# A nanobody against a Bdellovibrionales sigma factor

The starting design is a 112-residue nanobody that sits against a mostly helical surface of an RNA polymerase sigma factor from Bdellovibrionales, possibly a single domain of that protein. All structures and binding effects here are computed from models, not measured.

Target: MNDLSDEDLLIKLSEGERKALDILYLRHSGRVLSYALKRRLSQERAEDLLQIVFLQIYRKKHLYDPKHSALAWIYVITRSELKDYRNREIKDFLEWDDSLSQTDESAPIIEEKDEADALLKDLKPREQEVLRLRYLDEMEYNEIAALLQESESNIRQIVSRSLKFLRGQKPKGASK

Starting nanobody: EVQLVESGGGLVQAGGSLRLSCVASGIILGGRIMAWYRQPPGNERDWVATIWKTATDYADSVKGRFTVSRDNAKNTLYLQMNSLEPEDTATYYCWDDDDKIWGQGTLVTVSS

Computed backbone of the complex, before any changes:
């Protein structure tokens, strides 16, 4: 079983082979943990997210579509769980902000989301999705292509055009 | 030889609390995916909560009121049920997802 592809492991998992989850965890836990830490979760919170992600992979194993790469599927779930985590933090921040003008200890996570939303606002929704997957979620082009059911060539073109559009919006003479 | 034995069910008034226990024998609970399900009278068995390591997940209808936990030293799975409502009336079952084993069930009745 250790020699199976990630795709075959997800298929085995959906067939009832519980050990396939353990193998996927060993292979990809570092990747998911790194994803969370790069998005400024504490080590403790990133470890909590990691465990939730793999529990959700298990619970949603019958929803896995073999046309998508297993790694892309794992990233979809990771991104969804991080979004739910950040939504809970935004909700807690808004409730906390109602009590008041306190220091913004959560600001890095909130600032990162706000910065990304602001940078991407003028792009079409599909282009925003592709750039988020590429640069915020750090997915490889082939993984994005599998996730969105597009060619890798088309994904590369979307990224290139979107970056050119964003560069063209900057005022002339602005520094770097 | 693997057995899951639930206990702690009973009659409770709305707003009350109960803690269900599921004692396992023939297996060690640690590392397993364990769950609670419930079957309301005349209905299908519904998922309530799942636990793996420290990760938990809950049905929307019980979030914030129910807490699943486990004590590996006692080989016991718990379901703490707070703010009980009449709609929570059901037979509650422990489920070992690794070996696909049900417990015998324990009846919880919540009166108005």
């Amino acid at each position: 079983m250790n020699d199976l592809s990630d795709e075959d492991l997800l298929i085995k998992l959906s067939e009832g082979e519980r050990k396939a989850l353990d193998i996927l965890y060993l292979r990809h836990s570092g990747r998911v943990l790194s994803y969370a830490l790069k998005r400024r979760l504490s080590q403790e919170r990133a470890e909590d997210l990691l465990q939730i992600v793999f529990l959700q992979i298990y619970r949603k194993k019958h929803l896995y579509d073999p046309k998508h790469s297993a790694l892309a599927w794992i990233y979809v779930i990771t991104r969804s769980e991080l979004k739910d985590y950040r939504n809970r933090e935004i909700k807690d921040f808004l409730e906390w902000d109602d009590s008041l003008s306190q220091t913004d200890e959560s600001a890095p996570i909130i600032e990162e989301k706000d910065e990304a939303d602001a940078l991407l606002k003028d792009l079409k929704p599909r282009e925003q999705e592709v750039l988020r997957l590429r640069y915020l979620d750090e997915m490889e082009y082939n993984e994005i292509a599998a996730l969105l059911q597009e060619s890798e060539s088309n994904i590369r073109q979307i990224v290139s055009r979107s970056l050119k559009f964003l560069r063209g919006q900057k005022p002339k003479g602005a520094s770097k | 030889e693997v057995q899951l034995v639930e206990s702690g069910g009973g009659l409770v008034q709305a707003g009350g609390s109960l803690r269900l226990s599921c004692v396992a024998s023939g297996i060690i609970l640690g590392g397993r995916i364990m769950a609670w399900y419930r079957q309301p009278p005349g209905n299908e068995r519904d998922w309530v909560a799942t636990i793996w390591k420290t990760a938990t997940d809950y049905a929307d209808s019980v979030k914030g009121r129910f807490t699943v936990s486990r004590d590996n030293a006692k080989n016991t799975l718990y379901l703490q049920m707070n703010s009980l409502e009449p709609e929570d009336t059901a037979t509650y079952y422990c489920w070992d997802d690794d070996d696909k084993i049900w417990g015998q069930g324990t009846l919880v009745t919540v009166s108005s």

Numbering is sequential along each chain, not by an antibody scheme. The binder's CDR2 loop runs along target Gln51 to Arg59 and reaches Tyr25, while framework Trp47 rests on Arg59. CDR1 and CDR3 meet target Arg18 and Tyr58. Each step mutates the best design so far, called the reference, and is compared with it.

## The three binding loops

Step 1 is p.Thr50Ser/p.Trp52Gly/p.Asp57Asn. Binder Thr50 grazes target Leu55 and Arg59, Trp52 lies against Tyr25, Gln51, Phe54 and Leu55, and Asp57 forms a hydrogen bond with Gln56 and a salt bridge with Arg59. Consider the combined effect, which is to worsen predicted binding greatly. No reliable pose emerges, plausibly because a large aromatic surface and a charge pair disappear together.

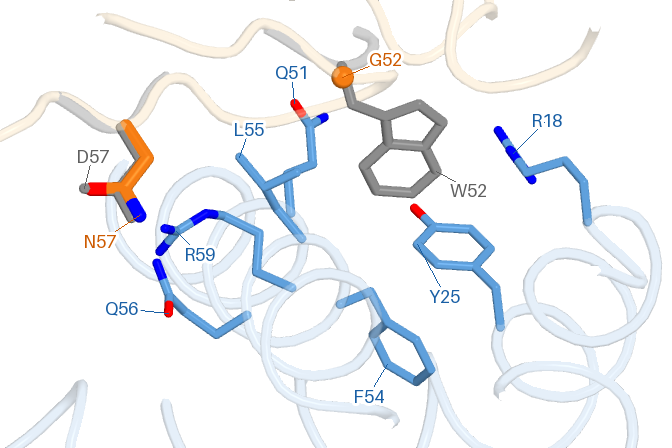
p.Trp52Gly/p.Asp57Asn is overlaid on the reference pose near target Tyr25, Phe54 and Arg59, with old side chains gray, new ones orange and target residues blue. These views use one predicted model apiece and draw its polar contacts as dashes; the text follows the consensus of the predictions, so the two can differ.

Step 2 is p.Ile33Thr/p.Asp98Ile/p.Lys100Glu. Binder Ile33 rests against target Arg18 and Tyr58, Asp98 pairs with Arg18, and Lys100 brushes Tyr58. Once these mutations are introduced, the modelled interaction weakens sharply, and the binder cannot be placed with confidence. Losing both nonpolar packing and a counter-charge at Arg18 may be responsible.

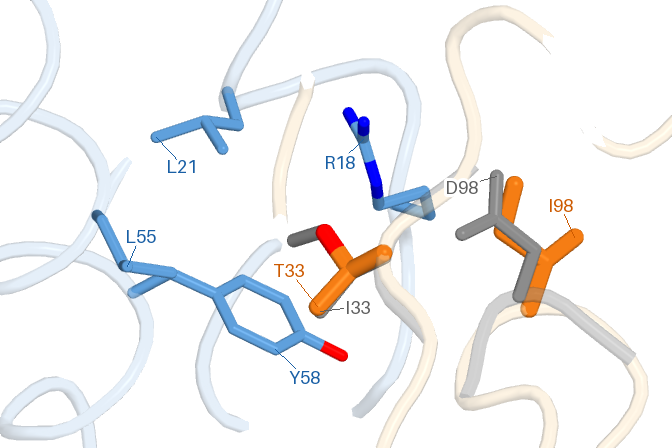
p.Ile33Thr/p.Asp98Ile is overlaid on the reference pose near target Arg18 and Tyr58.

Step 3, p.Ile33Val/p.Thr50Ala/p.Thr54Ser, shortens three side chains. Binder Ile33 contacts target Arg18 and Tyr58, Thr50 skims Leu55 and Arg59, and Thr54 hydrogen-bonds to Gln51 through backbone and side chain. After these changes, the binder shows a gain in predicted affinity and becomes the reference.

All three positions keep their contacts. Binder Lys53 now reaches target Tyr25, Asp97 touches Arg18, and Asp98 adds a salt bridge to Lys19, although Trp52 leaves Leu55. Smaller side chains with similar chemistry may let the loops settle more closely, but no single mutation can be credited.

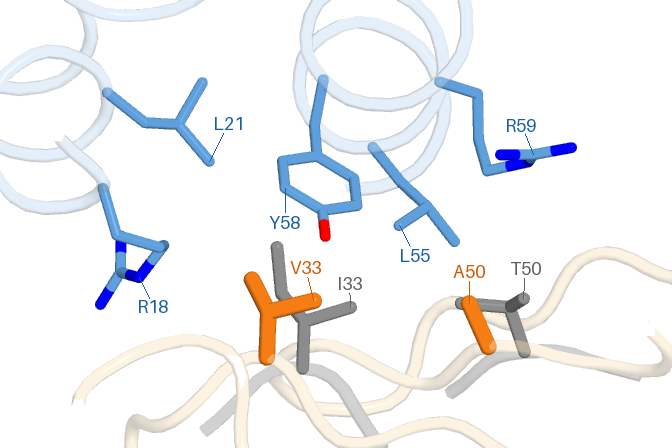
p.Ile33Val/p.Thr50Ala is shown with target Arg18, Leu55, Tyr58 and Arg59.

## The aspartates and their neighbors

Step 4 is p.Thr56Asp/p.Asp97Gln. Binder Thr56 has only a glancing contact with target Leu55, whereas Asp97 lies against Arg18 and Tyr58 and hydrogen-bonds to the latter. In the presence of this pair, predicted binding appears greatly diminished, with no dependable pose. Glutamine is longer than aspartate and uncharged, so it may fit poorly between the arginine and the tyrosine. A new charge beside Leu55 could also contribute.

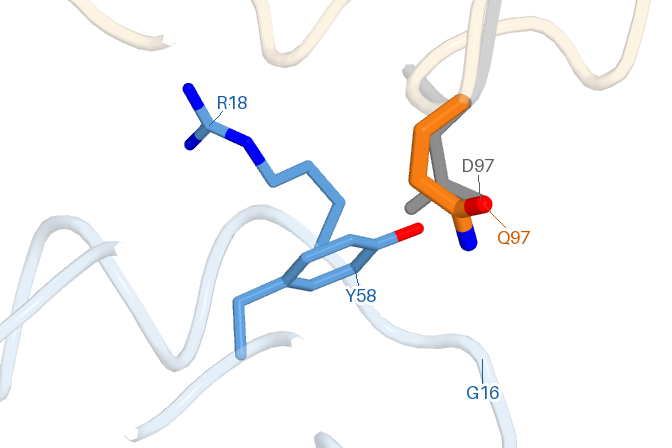
p.Asp97Gln is shown with target Gly16, Arg18 and Tyr58.

Step 5 is p.Trp52Phe/p.Asp57Asn/p.Asp98Tyr. Binder Trp52 covers target Tyr25, Gln51 and Phe54, Asp57 engages Gln56 and Arg59, and Asp98 pairs with Arg18 and Lys19. Consider the result, which is far poorer predicted binding and no credible pose. Phenylalanine stays aromatic, but its effect cannot be separated from the removal of negative charge at both ends of the site.

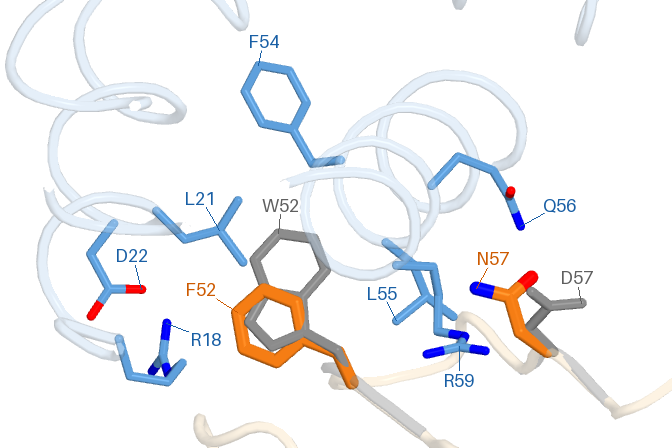
p.Trp52Phe/p.Asp57Asn is overlaid on the reference pose near target Phe54, Gln56 and Arg59.

Step 6 is p.Val33Thr/p.Thr56Asn/p.Asp97Ser. Binder Val33 and Asp97 both contact target Arg18 and Tyr58, and Thr56 brushes Leu55. Once these mutations are made, the computed interaction weakens severely and its geometry becomes uncertain. Threonine resembles valine in shape but replaces a methyl with a hydroxyl, which may suit this packing site poorly. Serine may be too short to reproduce the hydrogen bond from Asp97 to Tyr58.

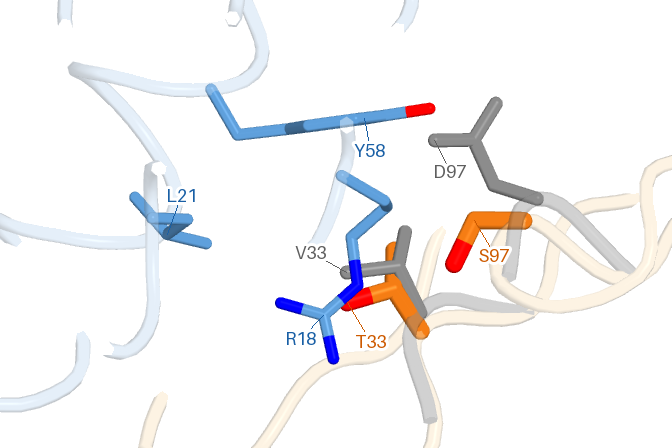
p.Val33Thr/p.Asp97Ser is overlaid on the reference pose near target Arg18 and Tyr58.

Step 7 is p.Gly31Ala/p.Asp97Met. Binder Gly31 makes a backbone hydrogen bond to target Arg18, and Asp97 touches Arg18 and bonds to Tyr58. After this change, the binder shows a large loss in predicted affinity and has no convincing placement. Methionine is a poor hydrogen-bond partner, and alanine may restrict a backbone shape that glycine allows.

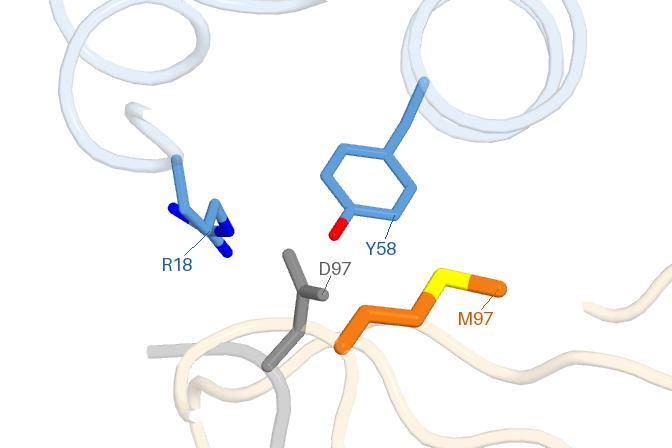
p.Asp97Met is shown with target Arg18 and Tyr58.

## CDR1 and the rim of the site

Step 8 is p.Arg32His/p.Lys53Arg. Binder Arg32 grazes target Arg18, while Lys53 lies along Tyr25 and Gln51. In the presence of these mutations, predicted binding appears enhanced, and the variant becomes the reference.

Binder Arg53 keeps both contacts and adds a hydrogen bond to target Tyr25. His32 remains peripheral, and Asp97 loses touch with Arg18. The broad guanidinium group at 53 may fit the tyrosine better, while histidine at 32 may ease repulsion from Arg18. Either could explain the gain.

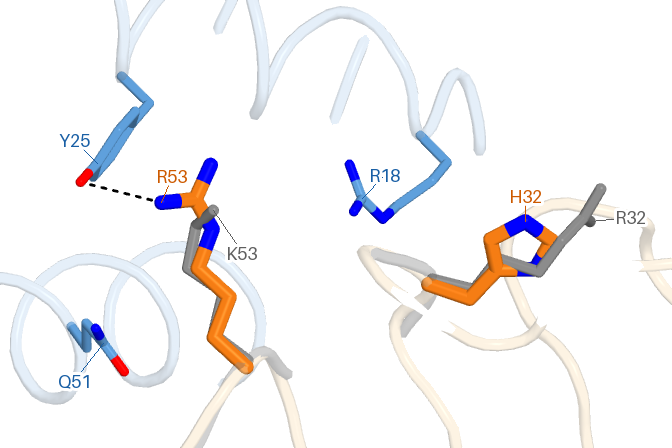
p.Arg32His/p.Lys53Arg is shown with target Arg18, Tyr25 and Gln51.

Step 9 is p.Thr56Trp/p.Asp57Asn/p.Lys100Gln. Binder Thr56 skims target Leu55, Asp57 engages Gln56 and Arg59, and Lys100 now hydrogen-bonds to the backbone of Gly16. Consider the net effect, which is to worsen modelled binding drastically and leave the pose unresolved. Asparagine keeps the shape of aspartate but cannot form its salt bridge. The bulky tryptophan and shorter glutamine may add to the cost.

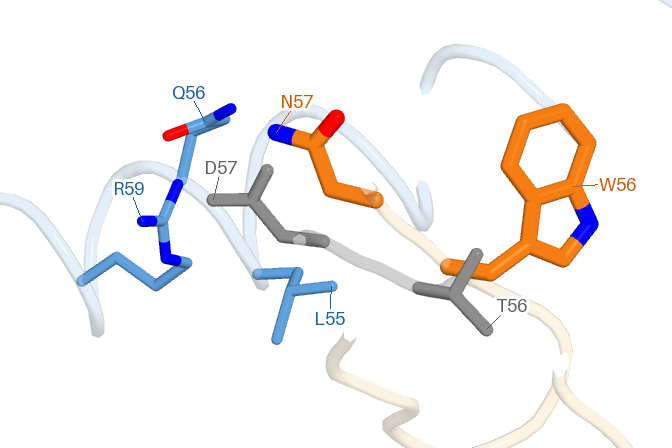
p.Thr56Trp/p.Asp57Asn is shown with target Leu55, Gln56 and Arg59.

Step 10 is p.Val33Thr/p.Asp97Ile. Binder Val33 contacts target Arg18 and Tyr58, and Asp97 bonds to Tyr58. Once both are replaced, the predicted interaction weakens greatly, without a trustworthy pose. A nonpolar position turns polar and a polar one nonpolar, suggesting that the placement of each kind of group matters around the tyrosine.

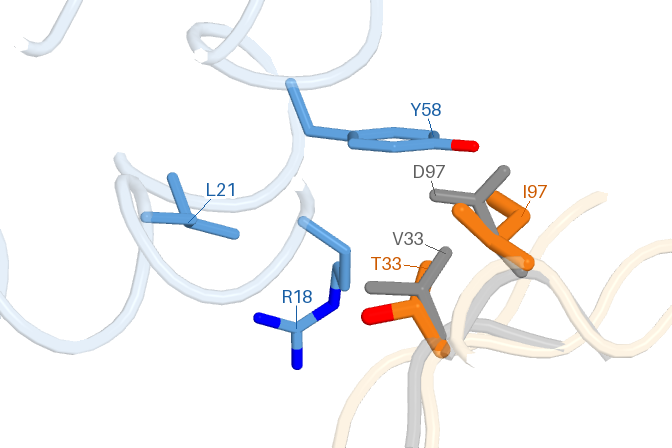
p.Val33Thr/p.Asp97Ile is overlaid on the reference pose near target Arg18 and Tyr58.

Step 11 is p.Ile28Thr/p.Gly30Ser/p.Ala50Thr. Binder Ile28 and Gly30 make no lasting target contact, and Ala50 lightly touches target Leu55 and Arg59. After these mutations, the binder shows a gain in computed affinity and is carried forward as the reference.

Thr28 and Ser30 still make no lasting contact. The restored Thr50 also brushes target Tyr58, and binder Asp97 regains Arg18, but Arg53 loses its hydrogen bond to Tyr25. That bond is therefore apparently dispensable. These small shifts do not clearly explain the improvement.

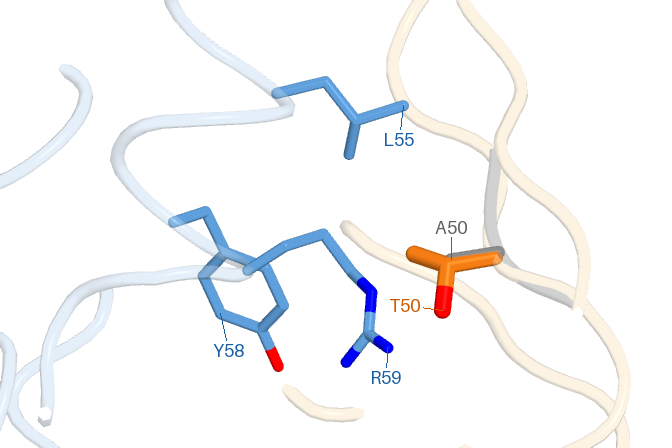
p.Ala50Thr is shown with target Leu55, Tyr58 and Arg59.

## CDR2 beside target Tyr25 and Gln51

Step 12 is p.Thr50Lys/p.Arg53Tyr/p.Lys100Gly. Binder Thr50 grazes target Leu55, Tyr58 and Arg59, Arg53 lies against Tyr25 and Gln51, and Lys100 bonds to the Gly16 backbone. In the presence of these mutations, predicted binding appears much diminished, and no pose is well supported. Lysine at 50 may crowd the interface and repel Arg59, while glycine at 100 has no side chain to reach Gly16.

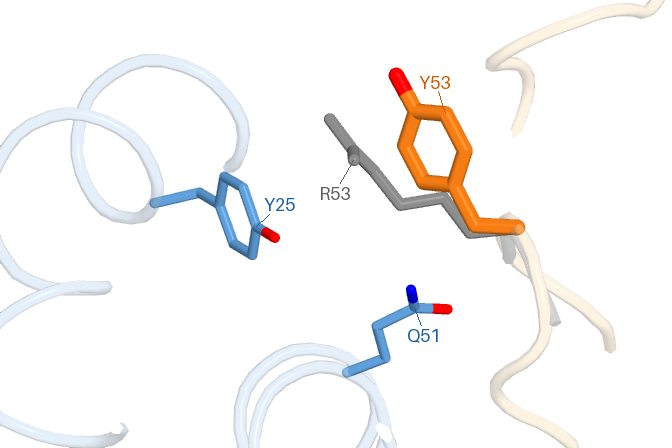
p.Arg53Tyr is overlaid on the reference pose near target Tyr25 and Gln51.

Step 13 is p.Thr50Ile/p.Arg53Ile. Binder Thr50 only skims target Leu55, Tyr58 and Arg59, while Arg53 spans Tyr25 and Gln51. Consider the combination, which worsens predicted binding, though less drastically than step 12. Ile50 presses more fully against all three neighbors, but Ile53 keeps only Gln51. Extra packing at 50 apparently fails to offset the lost reach to Tyr25.

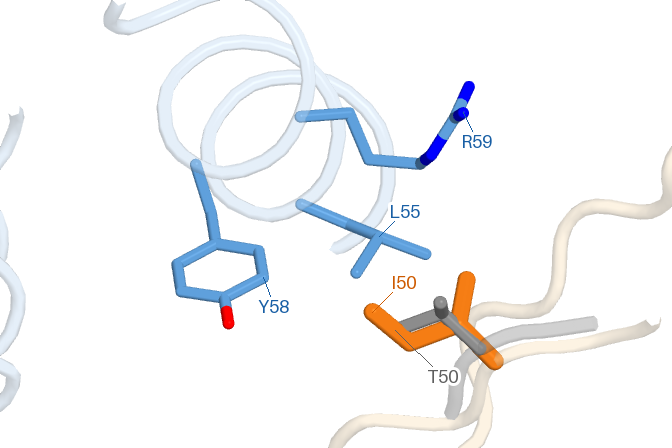
p.Thr50Ile is shown with target Leu55, Tyr58 and Arg59.

Step 14 is p.His32Arg/p.Val33Ile/p.Arg53Tyr. Binder His32 brushes target Arg18, Val33 contacts Arg18 and Tyr58, and Arg53 contacts Tyr25 and Gln51. Once these mutations are introduced, the modelled interaction weakens greatly.

Ile33 keeps both partners, but Arg32 has no stable contact and Tyr53 only grazes target Gln51. Binder Asp97 loses Arg18, and Lys100 loses its bond to Gly16. A rigid ring at 53 may be unable to follow the path of arginine, although the two CDR1 reversions could share the blame.

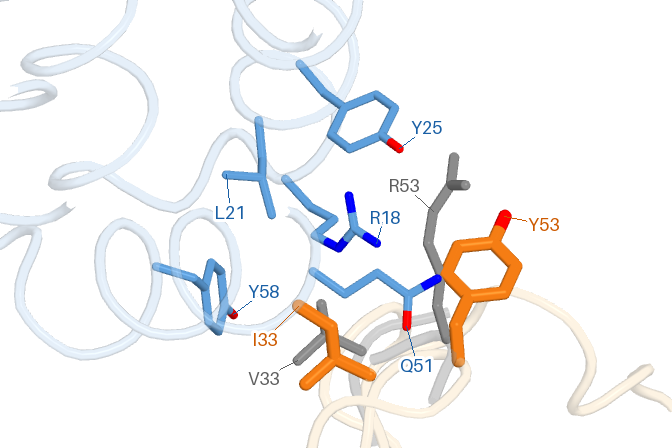
p.Val33Ile/p.Arg53Tyr is shown with target Arg18, Tyr25, Gln51 and Tyr58.

Step 15 is p.Thr50Ser/p.Arg53Glu. Binder Thr50 lightly touches target Leu55, Tyr58 and Arg59, and Arg53 rests on Tyr25 and Gln51. After this change, the binder shows a large loss in predicted affinity.

The pose shifts, with Ser50 losing target Tyr58 and Glu53 losing Tyr25. Binder Asp97 again leaves Arg18, and Lys100 leaves Gly16. Shortening residue 53 and reversing its charge may unsettle the whole interface.

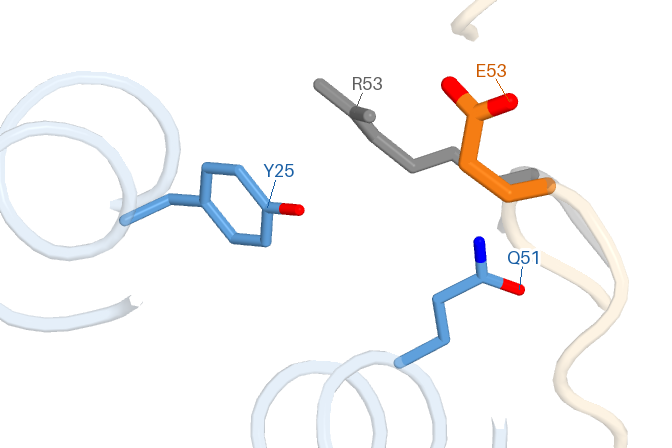
p.Arg53Glu is shown with target Tyr25 and Gln51.

Step 16 is p.Arg53Met/p.Asp57Thr/p.Lys100Phe. Binder Arg53 contacts target Tyr25 and Gln51, Asp57 engages Gln56 and Arg59, and Lys100 bonds to Gly16. In the presence of these mutations, computed binding appears severely diminished, with no reliable pose. Three charged contact residues go at once, so methionine at 53 cannot be judged alone.

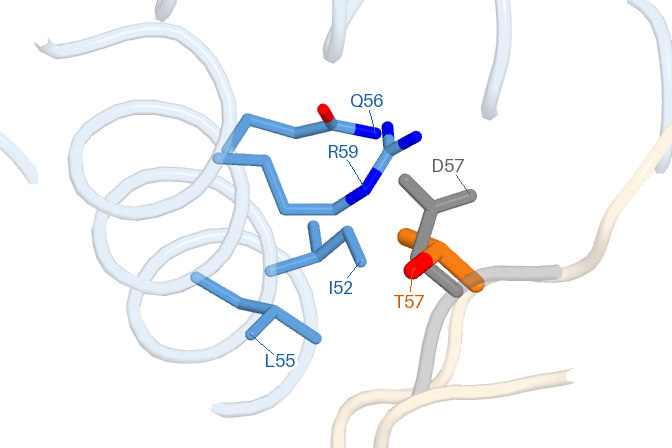
p.Asp57Thr is shown with target Ile52, Leu55, Gln56 and Arg59.

## The resulting interface

The best design comes from step 11 and carries p.Ile28Thr/p.Gly30Ser/p.Arg32His/p.Ile33Val/p.Lys53Arg/p.Thr54Ser. It is predicted to bind far better than the start, with a confidently modelled interface.

Final nanobody: EVQLVESGGGLVQAGGSLRLSCVASGITLSGHVMAWYRQPPGNERDWVATIWRSATDYADSVKGRFTVSRDNAKNTLYLQMNSLEPEDTATYYCWDDDDKIWGQGTLVTVSS

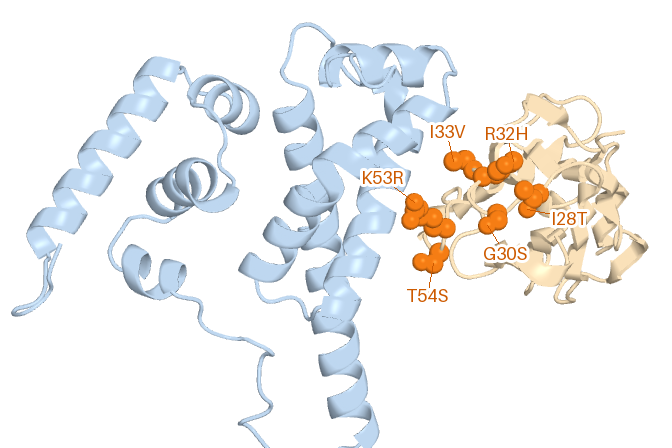
The whole final complex shows the target in pale blue, the binder in pale orange and the side chains that differ from the start as orange spheres.

Because mutations always came in groups, individual preferences are inferences. The predictions favor acidic binder residues at both ends of the site: Asp57 facing target Gln56 and Arg59, and Asp97 and Asp98 around Arg18, with Asp97 bonding to Tyr58.

Between them, the models favor nonpolar packing. Binder Trp52 covers target Leu21, Tyr25, Gln51 and Phe54, Val33 meets Arg18 and Tyr58, Ala55 meets Gln51, Ile52 and Leu55, and Trp47 meets Arg59. Position 53 suits a long basic side chain that reaches target Tyr25, position 54 a small hydroxyl for Gln51, and position 50 a small residue such as threonine or alanine. Binder Gly31 and Lys100 add hydrogen bonds to target Arg18 and Gly16, respectively.

The predictions argue against replacing the three aspartates, Trp52 or Lys100, making position 33 polar, or putting a nonbasic residue at 53. Every variant containing such a change is predicted to bind worse than its reference.